Engineer: The target is a DUF4258 domain-containing protein from Hydrogenophilales: MIGRDMAKSSKKQIEQQIRERALNTANILLTDHARKRMRERRITLAVVYDVLRKGILVREPEPGLRHEALECRMERYVEGRDIAVVVAFEMDTTGLPVITVMDI

The starting nanobody, numbered sequentially rather than by an antibody scheme, is: QVQLQESGGGLVQPGGSLRLSCAASGSTFSEYVKGWYRQAPGKQREPVAISTRGGDTNYAEPVKGRFTISRDNAQNKVYLQMNSLKPEDTAVYYCWLFDDEGPLSSWGQGTQVTVSS

The predicted pose of the binder on its target:
Amino acid sequence: MIGRDMAKSSKKQIEQQIRERALNTANILLTDHARKRMRERRITLAVVYDVLRKGILVREPEPGLRHEALECRMERYVEGRDIAVVVAFEMDTTGLPVITVMDI
Amino acid sequence: QVQLQESGGGLVQPGGSLRLSCAASGSTFSEYVKGWYRQAPGKQREPVAISTRGGDTNYAEPVKGRFTISRDNAQNKVYLQMNSLKPEDTAVYYCWLFDDEGPLSSWGQGTQVTVSS
């Protein structure tokens, strides 16, 4: 069985897919919670786009409650800050719901 | 688990209108991000119109000004009013609910919309 090694390969593929999808702003779906965190942390939409388009997955994506979507944490140093953007990722759709944002 | 069923698809001429409806059972729409995706032949399923829990809306650029998402939380329904339809709107349209605490997507079975002369 090829579990962990496939997960590492899938991580690189997932990272590349997130970057590609984020080129189309229609795919970046801000939840109310994400908007609230952006306001609290003074993280702009432009920074969210930059992190999703140019960031990296440092951590392994984590399965969600029912394992149909993965929580993916994209990270990037931008405008003097280490910023993380957490999205839900599914293979068969292009939408990227933004779960939360944070300073690291 | 929420069960979703779309209706209202069909064949329509360019310039026509359709209203898609999605009925949910098992839980309330008010607690979810809700929306519509579509999948055209040979393409991935993509977002069309989204309504957040608080009612903020977002639309894909090709449908802005032509499509309107709305909801009826009392009846657990979400709608997509599609006006000025074009051949490029031809796709299977899917109702979508999203629990951002899961995270968990729930999908309908899809309803076909065909815009053709």

Analyst: Every structure and every effect on binding here comes from computation, not from measurement.

Engineer: In which direction does G54->E, in the binder's CDR2, shift affinity?

Analyst: Downward; affinity is predicted to drop. The glycine backbone hydrogen-bonds to target D32. Glutamate loses that bond and brings a negative charge near D32, where binder D56 already sits. That crowding of acids may outweigh a new salt bridge from binder R53 to D32.

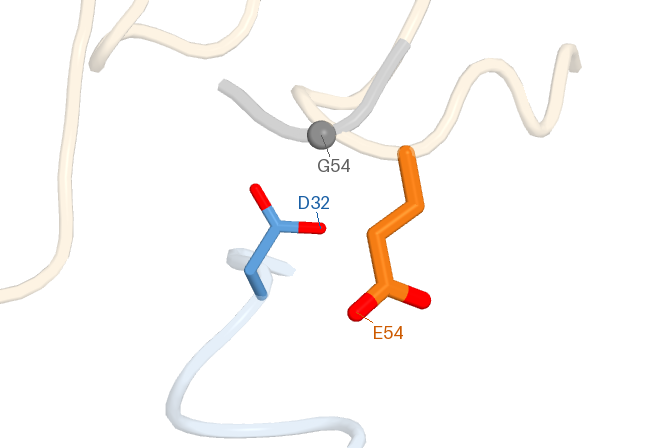
G54->E beside target D32, with the old side chain gray, the new one orange and target residues blue. Here and below, any dashes link polar atoms that lie close in one sampled model; a bond that most other predictions lack is treated as absent in the text.

Engineer: Any binding penalty from F98->I/D100->N in CDR3?

Analyst: Yes, a large predicted penalty. The F98 ring lies against a hydrophobic patch of target A88, P97 and I99, while isoleucine meets target T31 instead. N100 moves from T31 to the backbone of target H33, and CDR2 loses its hydrogen bonds to target D32. Leaving the patch is a plausible cause, though the mutations aren't separated.

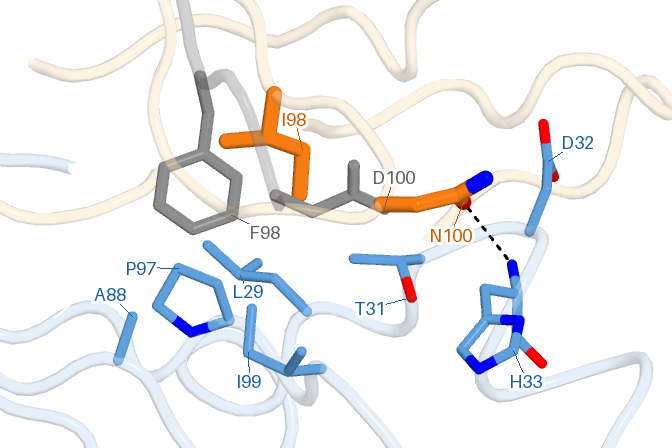
F98->I/D100->N with target T31, H33, A88, P97 and I99.

Engineer: How does P103->I, also in CDR3, affect the thermodynamic favourability of binding?

Analyst: It goes down in the prediction. Proline rests against target E71 and A88, whereas isoleucine here turns to target R66 and H67. Binder Y37 also loses target T93 and G95, and binder W96 loses target L29, which suggests a costly shift across the interface.

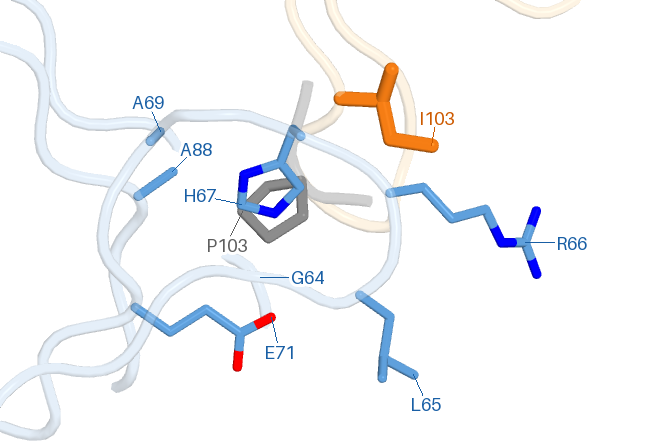
P103->I with target R66, H67, E71 and A88.

Engineer: Were the binder to carry G54->A/P103->A, how would it fare?

Analyst: Likely worse than the best design so far, still the starting one. A54 loses the backbone hydrogen bond and only grazes target D32. A103 gives up target E71 and A88 for a faint touch on R66. Neither methyl group seems to replace what is lost.

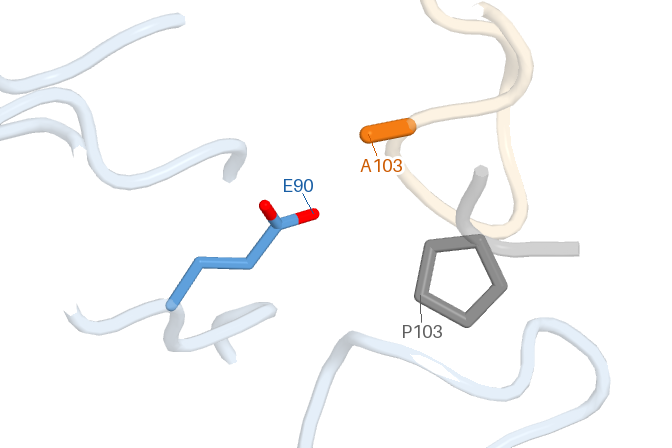
P103->A near target E90, with the old binder laid onto the new pose.

Engineer: Which way does affinity move with I50->L/P103->K/L104->F?

Analyst: Sharply downward, by prediction. In CDR2, L50 keeps isoleucine's contact with target L29. In CDR3, K103 leaves target E71 and A88 and just brushes L65, while F104 loses leucine's hold on target R66. The lost CDR3 packing may be responsible.

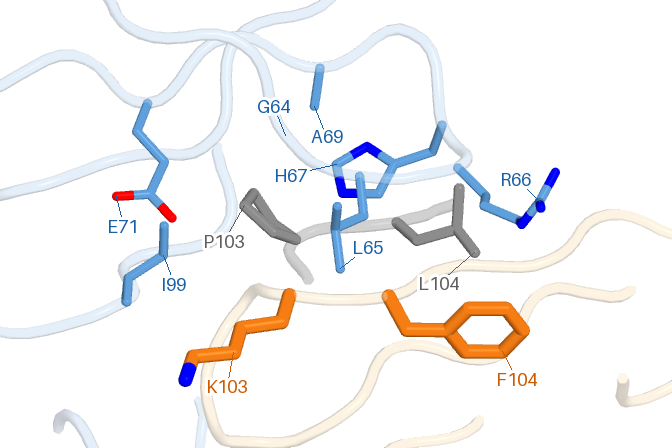
P103->K/L104->F with target L65, R66 and E71.

Engineer: Does F98->E/G102->K/L104->V carry a binding penalty?

Analyst: Yes, a heavy one is predicted. No reliable pose emerges, so the new contacts are unknown. The original CDR3 residues cover the target's hydrophobic patch, bond to its L65 backbone and touch its R66. Burying glutamate on that patch would probably be costly.

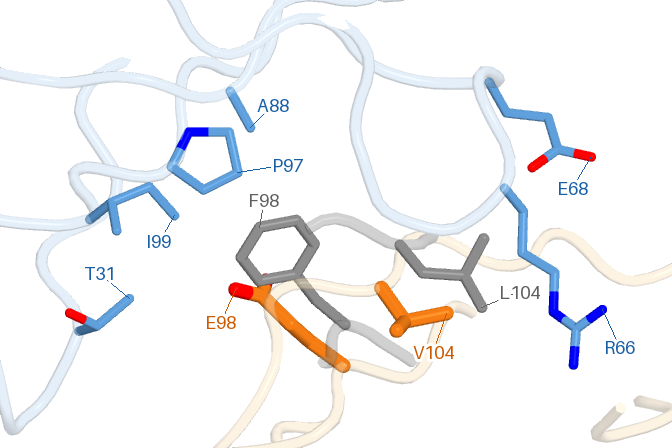
F98->E/L104->V with target R66, A88, P97 and I99, the variant laid onto the earlier design's pose.

Engineer: What happens to the favourability of binding with G54->S/G102->Q?

Analyst: It is predicted to go up, making this the best design so far. S54 keeps the backbone hydrogen bond to target D32 and adds one through its hydroxyl, a good partner for a carboxylate. Q102 loses glycine's backbone bond to target L65 and has no stable contact in this model. The contacts point toward serine, but neither mutation is tested alone.

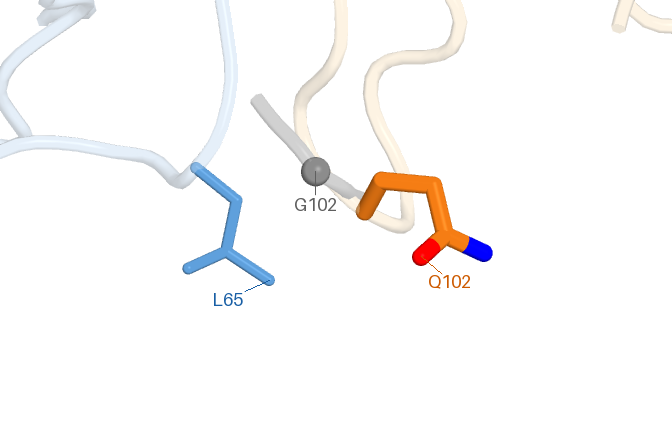
G102->Q beside target L65.

Engineer: With those carried forward, how would F98->L/D100->I fare?

Analyst: Likely worse than the best design so far. L98 retains target P97 but loses A88 and I99. I100 keeps target T31 and reaches I99, while binder D56 loses its salt bridge to target R35. As with isoleucine at 98, a smaller aliphatic side chain seems to cover the patch less well than the ring.

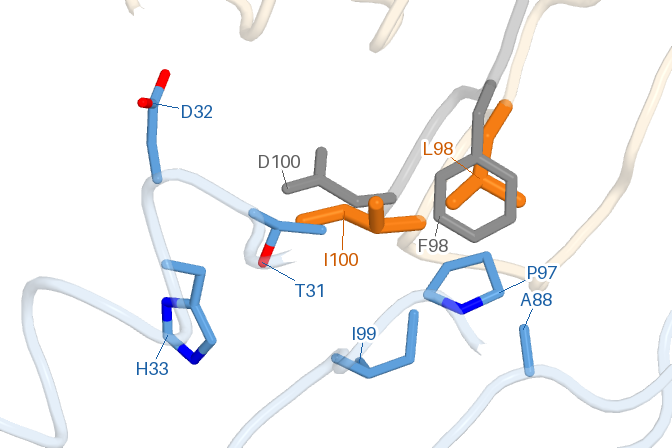
F98->L/D100->I with target T31, A88, P97 and I99.

Engineer: In which direction does P103->I shift affinity on this background?

Analyst: Upward; predicted affinity rises, and the mutation is kept. Here proline only skims target E71 and I99, while isoleucine settles against target G64, A88 and I99, extending the hydrophobic cover beside binder F98. The same mutation hurts the starting design, so context matters. Perhaps the neighbouring Q102 changes how the loop presents it.

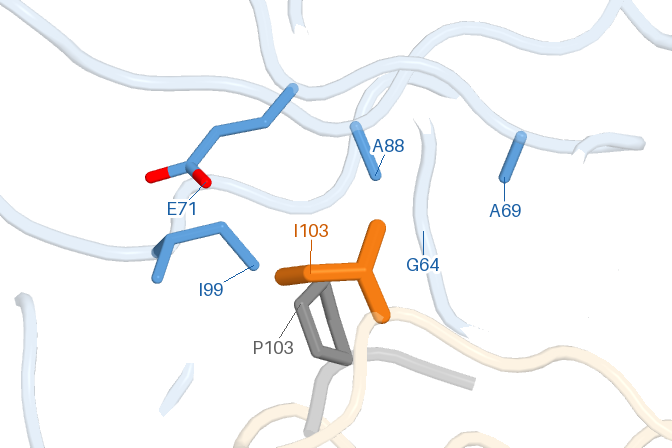
P103->I with target G64, E71, A88 and I99.

Engineer: Is there a binding penalty from S54->E/Q102->G?

Analyst: Yes, a large computed one. E54 trades serine's hydrogen bonds to target D32 for a salt bridge with target R39. In the best design so far, Q102 lies against target L65 and bonds to its backbone; glycine does neither. Binder F98 also slips off target A88 and I99, so both loops appear disturbed.

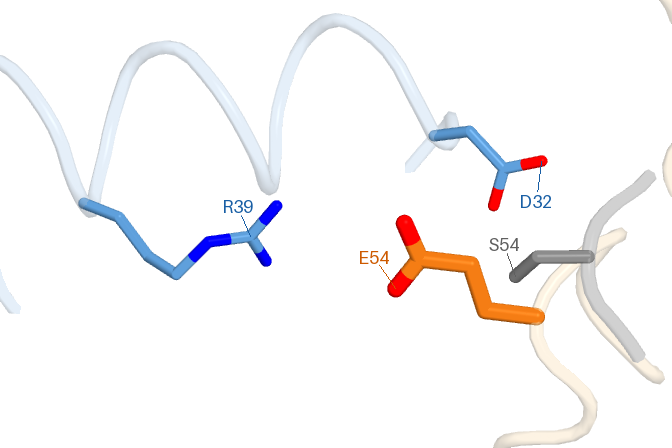
S54->E with target D32 and R39.

Engineer: How is the favourability of binding affected by S54->Q/L104->Y?

Analyst: It is essentially unaffected in the prediction, so neither mutation is kept. Q54 retains the backbone bond to target D32, with packing in place of the hydroxyl's bond. Y104 stays on target R66, hydrogen-bonds to it and reaches L65. The changes may offset each other, or both may matter little.

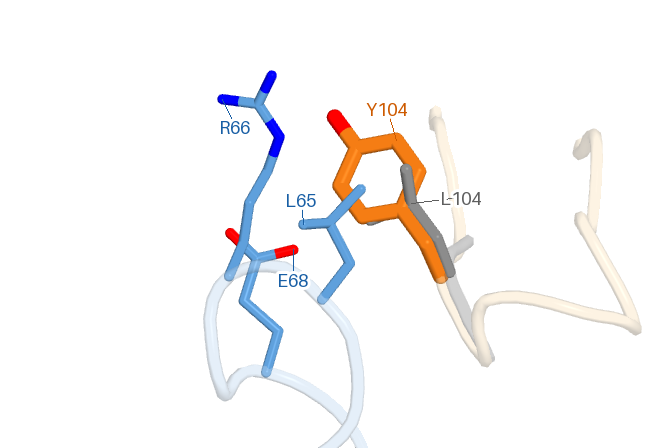
L104->Y with target L65, R66 and E68.

Engineer: How would a binder carrying T52->K/S54->I/Q102->Y compare?

Analyst: Likely far worse than the best design so far, and with no dependable pose to inspect. The variant removes the T52 and S54 hydroxyls that bond to target D32, and replaces the glutamine on target L65. Bulkier residues may fit poorly around D32, even with lysine's complementary charge.

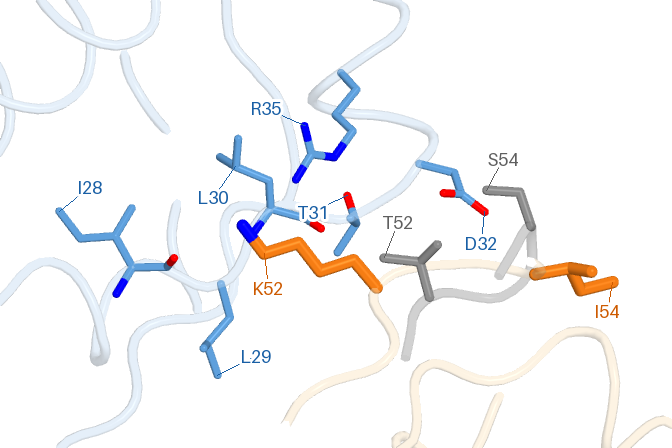
T52->K/S54->I with target L29, D32 and R35, the variant laid onto the earlier design's pose.

Engineer: Which way does R53->L/S105->E move affinity?

Analyst: Downward, with a large predicted drop. Beforehand, the R53 backbone bonds to target D32, and S105 in CDR3 bonds to target E90. The variant can't be placed with confidence, so repulsion between E105 and target E90 is only a reasonable guess.

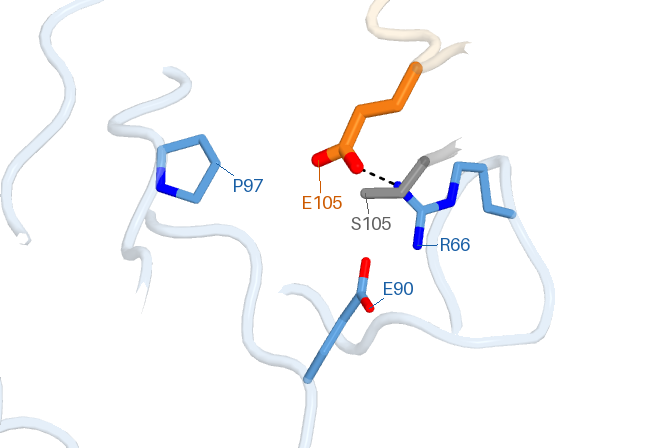
S105->E with target R66, E90 and P97.

Engineer: Any binding penalty from R53->S/I103->L?

Analyst: None is predicted, and no bonus either, so the best design so far stays. S53 bonds to target D32 through its side chain, where arginine uses its backbone. L103 keeps target I99 and exchanges G64 and A88 for E71. Each replacement seems to do a similar job.

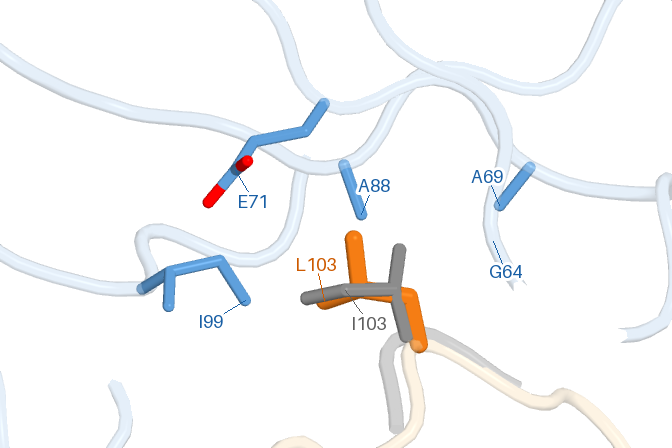
I103->L with target G64, E71, A88 and I99.

Engineer: What does S54->E/D56->Y/L104->S do to the favourability of binding?

Analyst: It goes up in the prediction, and all three mutations are carried forward. In CDR2, D56 has a salt bridge with target R35 but sits near the like charge of target D32. Tyrosine removes that charge and lies against target L30 and R35. E54 loses serine's side-chain bond but keeps the backbone bond, resting against D32 despite their shared charge. S104 only grazes target R66 and E68, while binder Q1 gains a hydrogen bond to R66. Both earlier E54 variants retain D56, so glutamate may be tolerable once that acid is gone, though no mutation is isolated here.

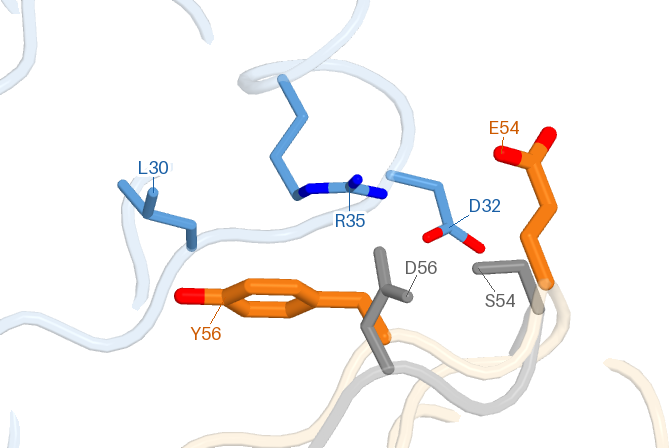
S54->E/D56->Y with target L30, D32 and R35.

Engineer: Were that binder to carry I50->L/T52->V/D100->E, how would it fare?

Analyst: Likely worse than the best design so far. L50 still meets target L29. V52 touches target T31 and D32 but lacks threonine's hydroxyl for bonding to D32. E100 adds hydrogen bonds to target T31 and the H33 backbone, yet brings more negative charge near D32. Poorer chemistry around that aspartate may outweigh the added contacts.

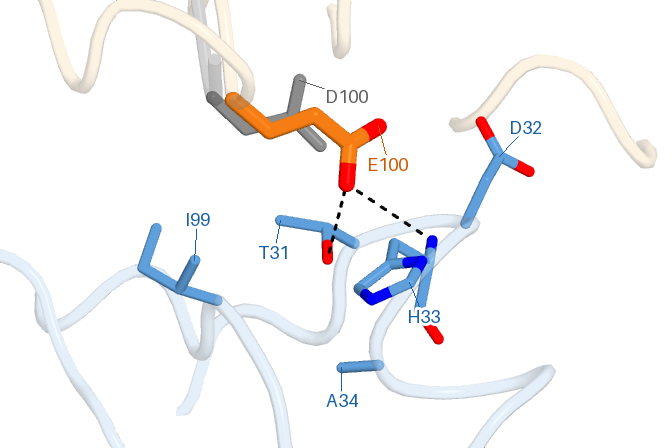
D100->E with target T31, D32 and H33.

Engineer: In which direction does I50->T/R53->Y shift affinity?

Analyst: Neither; predicted affinity is about unchanged, and the variant isn't kept. T50 still rests on target L29, and Y53 preserves the backbone bond to target D32, a contact that needs no particular side chain.

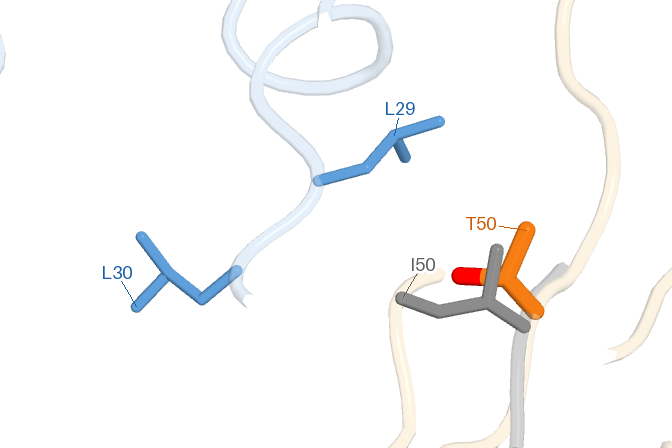
I50->T with target L29 and L30.

Engineer: Which design is best overall?

Analyst: The one carrying G54->E/D56->Y/G102->Q/P103->I/L104->S. It is predicted to bind far better than the start, with a confidently modelled interface: QVQLQESGGGLVQPGGSLRLSCAASGSTFSEYVKGWYRQAPGKQREPVAISTREGYTNYAEPVKGRFTISRDNAQNKVYLQMNSLKPEDTAVYYCWLFDDEQISSSWGQGTQVTVSS

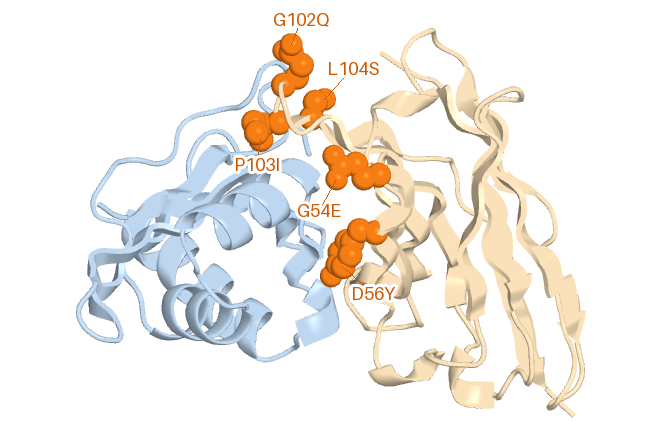
The whole final complex, with the target pale blue, the binder pale orange and side chains that differ from the start as orange spheres.

Engineer: What does this target want from a binder?

Analyst: The predictions favour hydrophobic cover over target A88, P97 and I99. That means keeping binder F98, since every variant replacing it fares worse, although always alongside other mutations. Isoleucine or leucine suits 103 in designs with Q102, which meets target L65 in the final model.

Around target D32, they favour hydrogen bonds from the binder's T52 hydroxyl and the backbone at 53 and 54, with tyrosine at 56 lying on target L30 and R35. Binder positions 50, 53 and 104 accept some variety.

Binder Y37, Q44, R45, P47 and W107 meet the target's T93 to G95 loop, and binder W96 covers target L29 and P97, but no variant tests them. Binder S105 offers a small hydrogen-bond donor to target E90.

The predictions argue against crowding several acids around target D32, losing the hydroxyl at binder 52, and probably placing an acid opposite target E90. They also favour judging each mutation with its neighbours, because the same side chain can help in one background and hurt in another.